# Substitutions in an antibody Fv modelled against a four-helix bundle

The starting design was an antibody Fv directed at a PA2169 family four-helix-bundle protein from a Flavobacteriales bacterium.

Target: MALKDDMTQLNNIHDLLEDSRKGYTEAAERAEAGHVKELLRHLSTTRTSLIEAVAALRRKADPEATPREGGTLKGDLHRAWMDLRDALSKSENANVLSECERGEEFLLMRYDEVVEKEVAPETYALAQSQRAVVEGNLERIKDLRKRFEHVEH

Starting design: VH: EVQLLESGPELVRLGASVKVSCKASGYTFTSGNMYWVKQSHGKSLEWIGYIYPRSGKTSYNQKFKGKATLTVDKSSSTAFMHLNSLTSEDSAVYYCARRFRGPDGYEINYYWGQGTSVTVSS VL: DIVMTQAAPSVPVTPGESVSISCRSSKSLLRSDEYNVLYWFLQRPGQSPQLLIYRGSNRASGVPDRFSGSGSGTAFTLRISKVEAEDVGVYYCMQSIQKPLTFGGGTKLDVK

The two are predicted to dock like this:
């Protein structure tokens, strides 16, 4: 198995998932009770399963690898988190959901980068499977955002 | 079934521009890159670059930076390649292509358009 | 850039015979000591390319078992046993281990 050569991709995905989980956890705590809060909780909770699967594959690729706690929020994801916090402080539901959408799109792009590389079959299969989960989340966010855009405008 | 249908042959003047289209069907257009390949008369295949339809992000072979511009229209599942400032060296057949990889990551295939002939005349 | 070299520009063959087509790369295509990021394509007259072999030795879906790939690192061979008339065309190797993706110059199979 060529899993060892995939450690950079696995590390990057793991850190993004951890940072996203922490961000959604904090966002859910700040959100007003309702559908948006429940969505944020769902996004945070489902990240745990994705993180565990990546961690398992990382351990298989390198049993000596140290556990990862996530990276720093950098680039587009950092800006999305800052905008999410701002929208929450203003109680702007449609904007909160728009920033969640931006975050999920960023994650999809990272999975697509993995599947286009010459990665091992197990890495590819994991990336495709998790990509499908994120696509489902994105659809849920878009559906909920349409409801608030109709009402708030 | 996966199909890539390219636009028809182009006869264009030196210094002009041309836009080749590639309409995709039979798969989720935004799920993978669209590759572009040049085949010059009597020569091998050259990778031009690719575009990721979801974001519009591109990656180019350095040789084709400034010559080729890749874009997509997601609503029509169509990729485009624009070639500028045409010279006789640009006369070639141009292919779009998509890499397929099975869900378990083992099977690989490539699906190609039928090719678009571009002829640059003086 | 990785240079892909197919030393023979054409190979004559009689139907029913076997033939081998060689490809060399300027750098190793072997990933993780497990598999080679090398592809073989056939372009029949007037047609677009068709994948025959991926990762050095795996046949693509629908490709007859008379086609086989072998080799590792920097030297690769496509073998065609019991050549048929429909096998006429130009055979290209391609690497995708690093950008830019590069193709060999092609080997024309001239079926008598």

Binding was never measured; all structures and outcomes here were computed predictions. Antibody residues are labelled heavy or light and numbered sequentially along each chain.

The Fv sat across an acidic surface, centred on the target loop from K117 to A120. Heavy R99 and light R31, V37, Y39 and S96 surrounded target E118. Heavy R101 and Y106 lay against target Y124 and P121, CDR-H2 met target D112 and E135, and CDR-L1 reached the target's N-terminus. Each variant was built on the best design so far, called the parent sequence.

## 1. Heavy G105V

Introduced into the parent sequence, heavy G105V produced a large loss in predicted binding. The CDR-H3 glycine had only grazed target P121 and Y124, and with valine the Fv could not be placed reliably. Glycine needs little room and permits unusual backbone angles, either of which may have mattered here. The substitution was discarded.

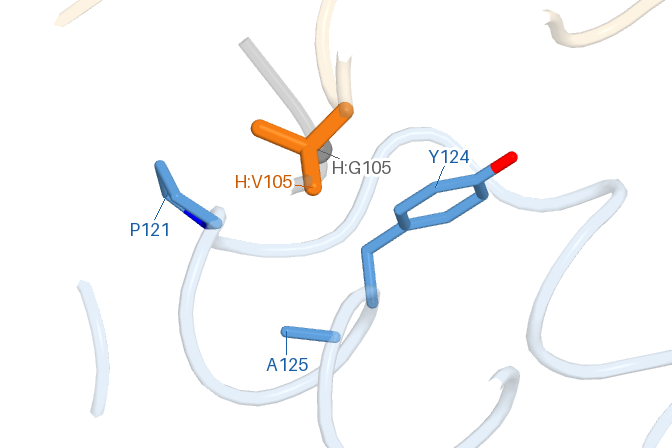
Heavy G105V near target P121, Y124 and A125, with the old side chain gray, the new one orange and target residues blue. These views use one predicted model apiece and draw its polar contacts as dashes; only those that persist from model to model count as bonds in the text.

## 2. Light V37A

With light V37A, predicted affinity improved over the parent sequence. Both side chains rested against target E118 from CDR-L1. Elsewhere, the heavy S31 backbone gained a hydrogen bond to target R131 and heavy Y52 met target E113, although heavy K57 approached the similarly charged target R110. The smaller residue may have let the Fv settle differently. Alanine was carried forward.

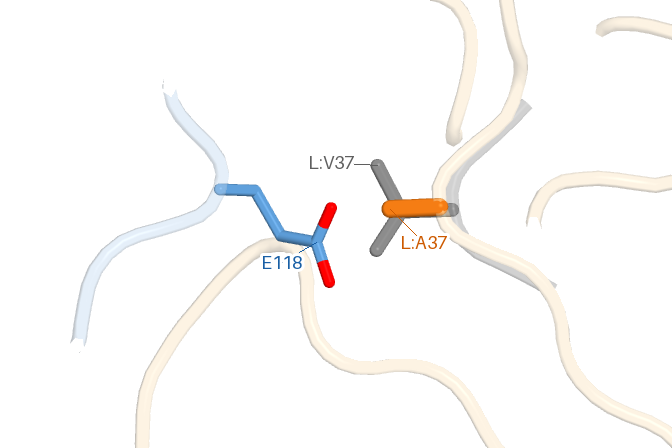
Light V37A beside target E118.

## 3. Heavy R101I and light R31Y

The binder bearing heavy R101I and light R31Y was predicted to perform like the parent sequence. In CDR-H3, isoleucine lay against target P121 and Y124 without the former hydrogen bonds to V119 and Y124. In CDR-L1, tyrosine touched target A2, whereas arginine had engaged D5, D6 and E118. The whole Fv had shifted, obscuring the effect of either substitution. Neither was kept.

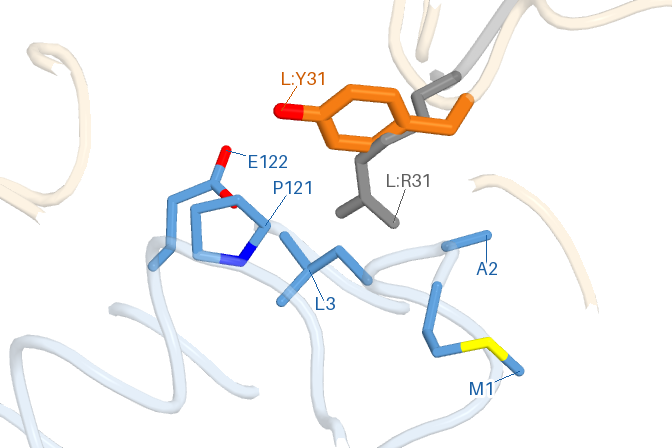
Light R31Y near target M1, A2, L3, P121 and E122, with the old binder superimposed on the new pose.

## 4. Heavy N33G and Y50R

Judged against the parent sequence, heavy N33G with Y50R conferred improved binding in the model. In CDR-H1, a glancing contact with target E116 became a hydrogen bond from the glycine backbone. In CDR-H2, tyrosine had leaned on target E116, while arginine found no consistent partner, though its charge suited the acidic surroundings. Heavy Y52 and S55 gained packing against target E116 and M109, respectively. Both substitutions were carried forward, and neither could be credited alone.

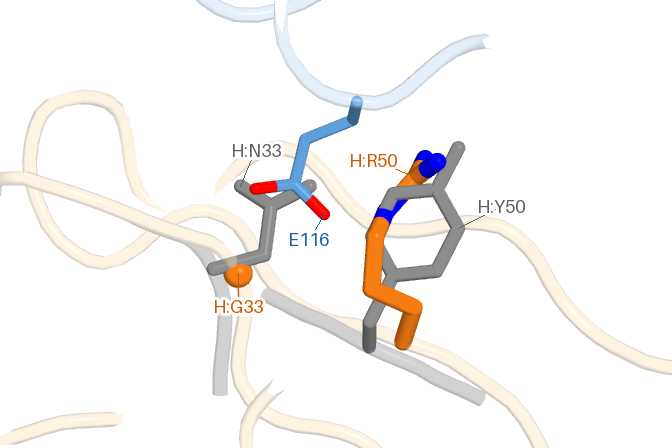
Heavy N33G and Y50R around target E116.

## 5. Light R31N

Placed in the parent sequence, light R31N produced a loss in predicted binding. Arginine had formed a salt bridge with target D6 and lain along E118, hydrogen bonding to its backbone. Asparagine touched only target M1, suggesting that a small polar side chain filled this space poorly. Arginine stayed.

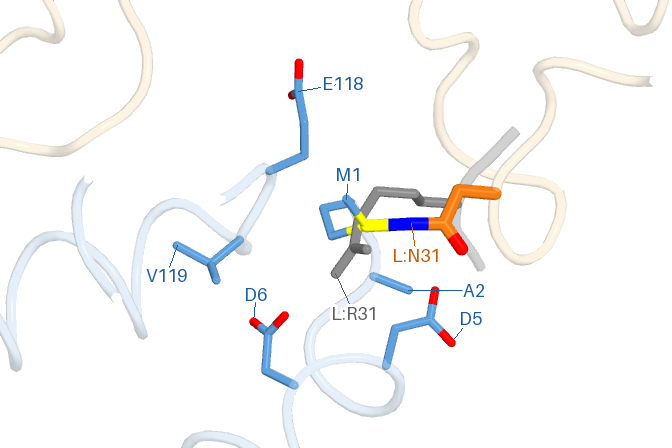
Light R31N among target M1, D5, D6 and E118.

## 6. Heavy D104F

For heavy D104F, computed affinity diminished versus the parent sequence. The CDR-H3 aspartate had brushed target P121 and A125, and phenylalanine merely brushed P121. These marginal contacts did not explain the loss, although leaving a hydrophobic ring exposed is generally costly. The substitution was dropped.

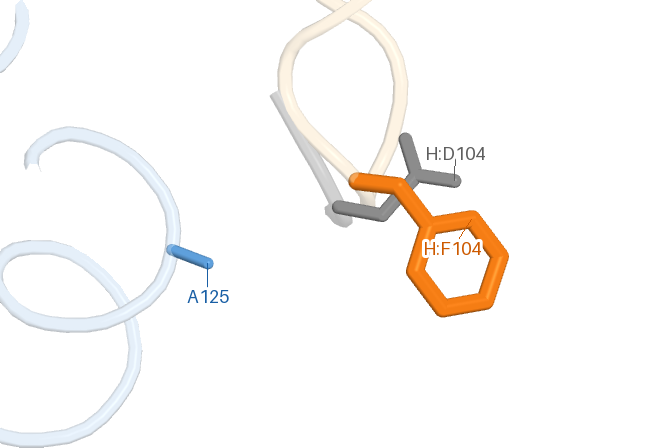
Heavy D104F near target A125.

## 7. Heavy S55V

The binder bearing heavy S55V underperformed the parent sequence in the prediction. Serine and valine both contacted target M109 from CDR-H2, and heavy R101 even gained a hydrogen bond to the target K117 backbone. The contacts offered no clear cause; the antibody loop may have preferred a small, polar residue. Serine was retained.

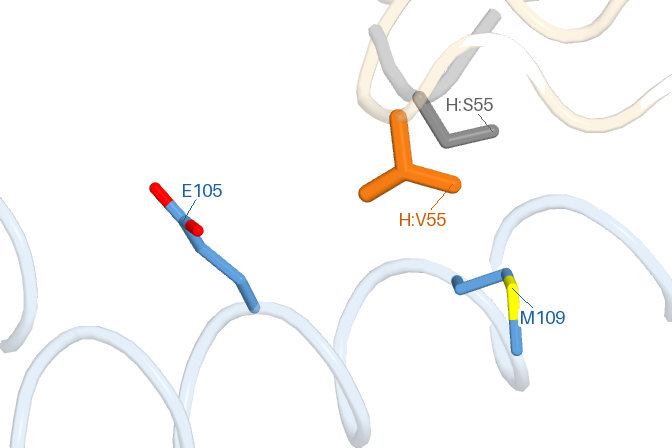
Heavy S55V near target E105 and M109.

## 8. Heavy Y52L

Compared with the parent sequence, heavy Y52L conferred improved predicted binding. Leucine covered the same helical patch as tyrosine, target D112, E113 and E116. Heavy K57 gained packing against target E113, and light S32 gained hydrogen bonds to the target backbone at A2 and D5, while light Y39 and S96 lost packing against target E118. A more compact side chain may have fitted the carbon stems of the acidic residues better. Leucine was carried forward.

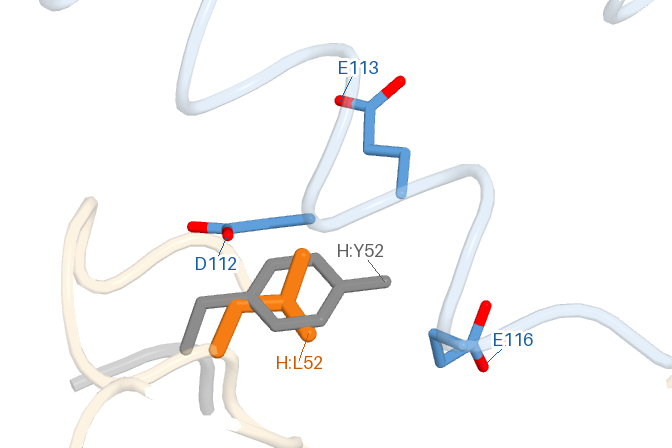
Heavy Y52L against target D112, E113 and E116.

## 9. Heavy G105E

Introduced into the parent sequence, heavy G105E produced a loss in modelled binding. Glutamate pressed against target P121, which glycine had only skimmed, but heavy L52 and K57 lost their packing against target D112 and E113. Added bulk in CDR-H3 may thus have disturbed the seating of CDR-H2. Glycine remained.

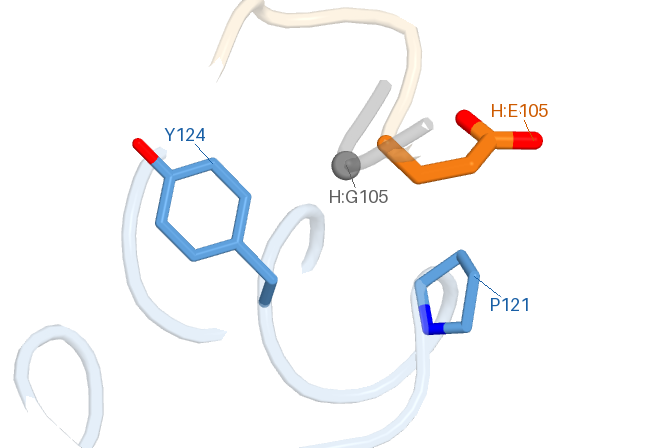
Heavy G105E beside target P121 and Y124.

## 10. Heavy G105A and light A37G

With heavy G105A and light A37G, predicted affinity fell below that of the parent sequence. The new heavy-chain alanine rested on target Y124, while the light-chain glycine gave up contact with target E118. Heavy R99 gained a salt bridge to target E116, heavy R101 switched its hydrogen bonding from the target backbone at V119 to V115 and K117, and light R31 lost packing against that loop. Either substitution could have been responsible, and both were discarded.

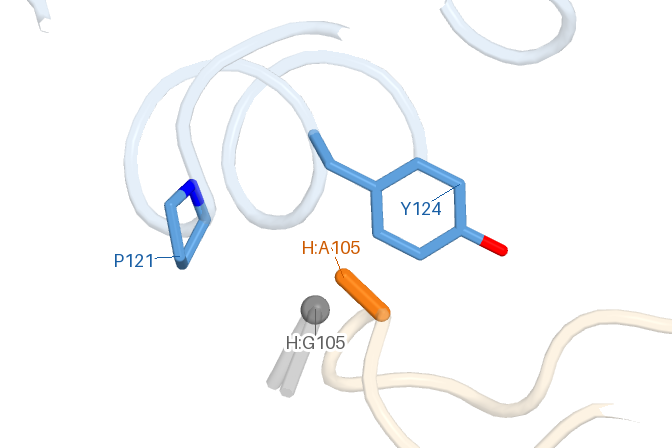
Heavy G105A beside target P121 and Y124.

## 11. Heavy R101H and Y106R

The binder bearing heavy R101H and Y106R performed like the parent sequence in the model. Histidine stayed against target Y124 but lacked the hydrogen bonds to V119 and Y124. The new arginine preserved tyrosine's contact with target P121 and added a salt bridge to E122. Gains and losses within CDR-H3 may have cancelled. The pair was not adopted.

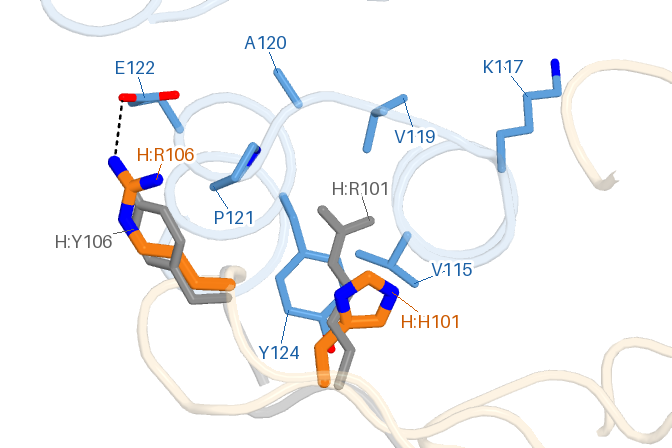
Heavy R101H and Y106R near target V119, P121, E122 and Y124.

## 12. Heavy R101Y

Judged against the parent sequence, heavy R101Y conferred greatly diminished predicted binding. Arginine had engaged target V119 and Y124, whereas tyrosine lay against E116 and K117 in an altered pose. Its long, rigid ring may not have fitted where flexible or smaller side chains had. The substitution was rejected.

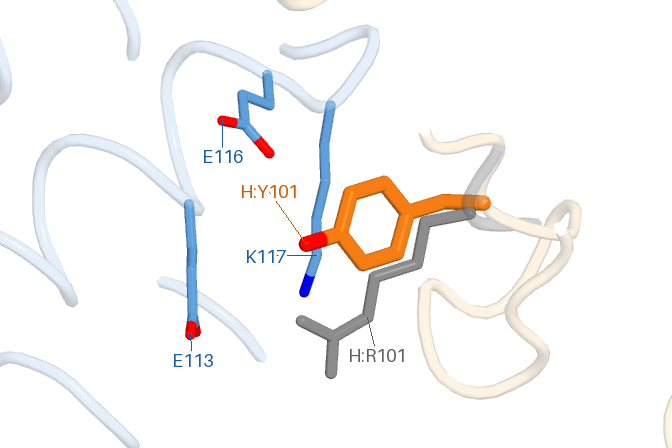
Heavy R101Y near target E113, E116 and K117, with the old binder superimposed on the new pose.

## 13. Heavy K57L and light A37P

Added to the parent sequence, heavy K57L and light A37P produced no net change in predicted binding. Leucine kept the CDR-H2 contact with target E113 but could not form lysine's salt bridge. Proline, like alanine, touched target E118. That glutamate gained packing from light S96 while losing packing from light R31 and a salt bridge with light R55. Neither salt bridge appeared indispensable in this combination. The parent sequence stood.

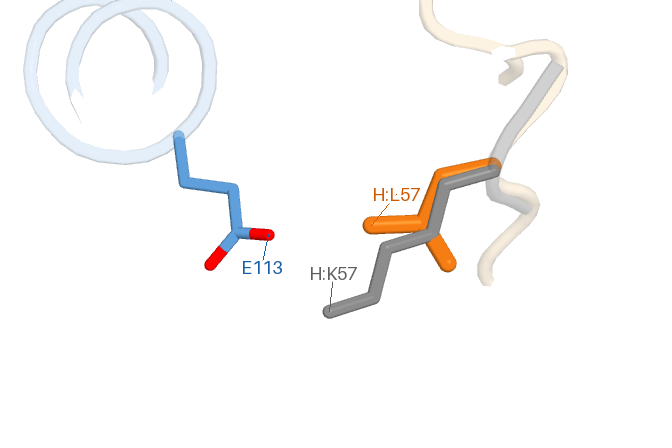
Heavy K57L beside target E113.

## 14. Heavy S31W

With heavy S31W, computed affinity stayed about level with the parent sequence. This CDR-H1 position kept its backbone hydrogen bond to target R131, and tryptophan added packing against R131 and E135 and a hydrogen bond to E135. However, heavy L52 lost contact with target D112, and light R55 lost its salt bridge to target E118, possibly offsetting the gains. Serine was kept.

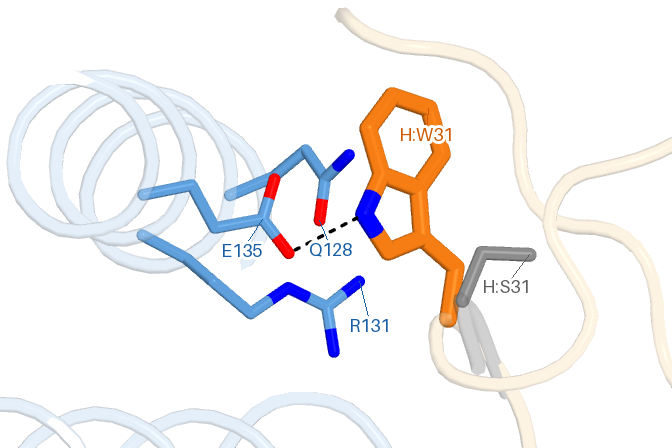
Heavy S31W near target Q128, R131 and E135.

## 15. Heavy R101T

The binder bearing heavy R101T was predicted to roughly match the parent sequence. Threonine lost the hydrogen bond to the target V119 backbone but still lay against Y124 and bonded to it through its own backbone. Elsewhere, contacts were traded: light Y35 met target E118, for example, while heavy L52 left target D112. A positive charge therefore seemed unnecessary at this position. The substitution was not taken up.

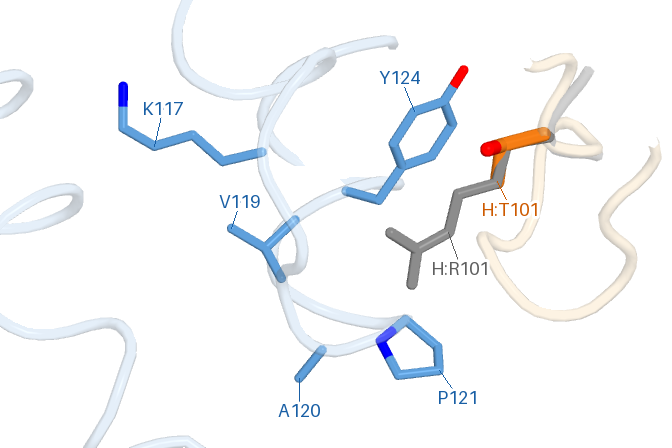
Heavy R101T near target K117, V119, P121 and Y124.

## 16. Heavy K57S and light R31Y

Relative to the parent sequence, heavy K57S with light R31Y conferred no appreciable change in predicted binding. Serine surrendered lysine's contacts with target E113. Tyrosine lost the salt bridge to target D6 but lay along D5, E118 and V119 and hydrogen bonded to E118. Light D33 also gained a salt bridge with target K4, which may have helped compensate. Neither substitution was kept.

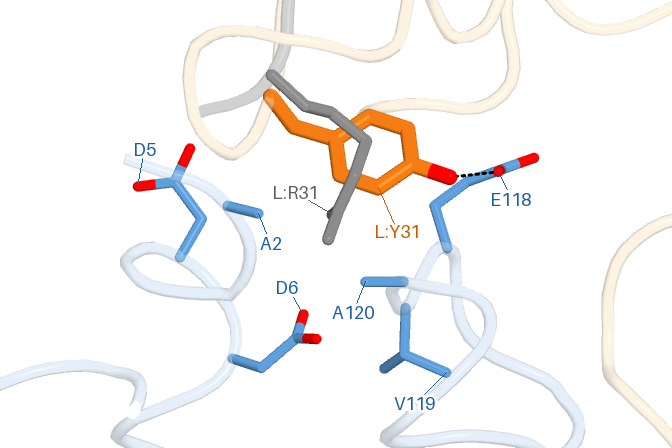
Light R31Y among target D5, D6, E118 and V119.

## The resulting design and the target's preferences

The best design came from variant 8 and combined heavy N33G, Y50R and Y52L with light V37A. It was predicted to bind far better than the starting design, with a confidently modelled interface.

Final design: VH: EVQLLESGPELVRLGASVKVSCKASGYTFTSGGMYWVKQSHGKSLEWIGRILPRSGKTSYNQKFKGKATLTVDKSSSTAFMHLNSLTSEDSAVYYCARRFRGPDGYEINYYWGQGTSVTVSS VL: DIVMTQAAPSVPVTPGESVSISCRSSKSLLRSDEYNALYWFLQRPGQSPQLLIYRGSNRASGVPDRFSGSGSGTAFTLRISKVEAEDVGVYYCMQSIQKPLTFGGGTKLDVK

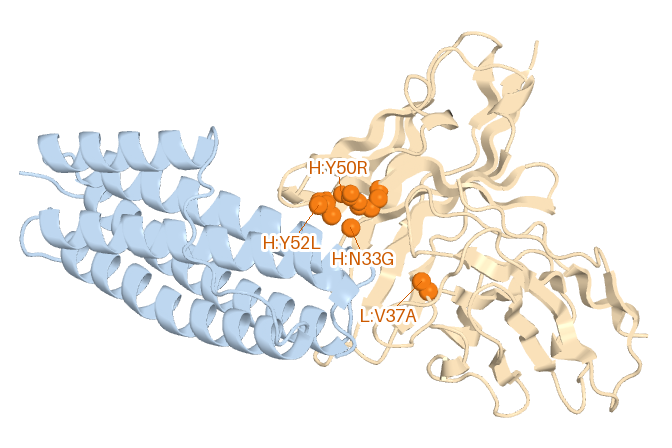
The whole final complex, with the target pale blue, the binder pale orange and side chains that differ from the start as orange spheres.

The predictions favored a binder that surrounded target E118 with positive charges (heavy R99, light R55), hydroxyl groups (light Y39 and S96) and a small nonpolar side chain at light 37. Light 31 suited a large residue, either arginine or, alongside other substitutions, tyrosine. Against target D112, E113 and E116, they favored leucine at heavy 52 amid basic residues, with serine at heavy 55 beside target M109. Heavy G33 and R50 were favored as a pair, and in the final model that arginine formed a salt bridge with target E116. Heavy 101 and 106 covered target Y124 and P121, with arginine or threonine serving at 101.

The predictions argued against replacing glycine at heavy 105, and against tyrosine at heavy 101, phenylalanine at heavy 104, valine at heavy 55 and asparagine at light 31. Extra local contacts did not reliably improve predicted binding, and they often came with losses elsewhere in the interface.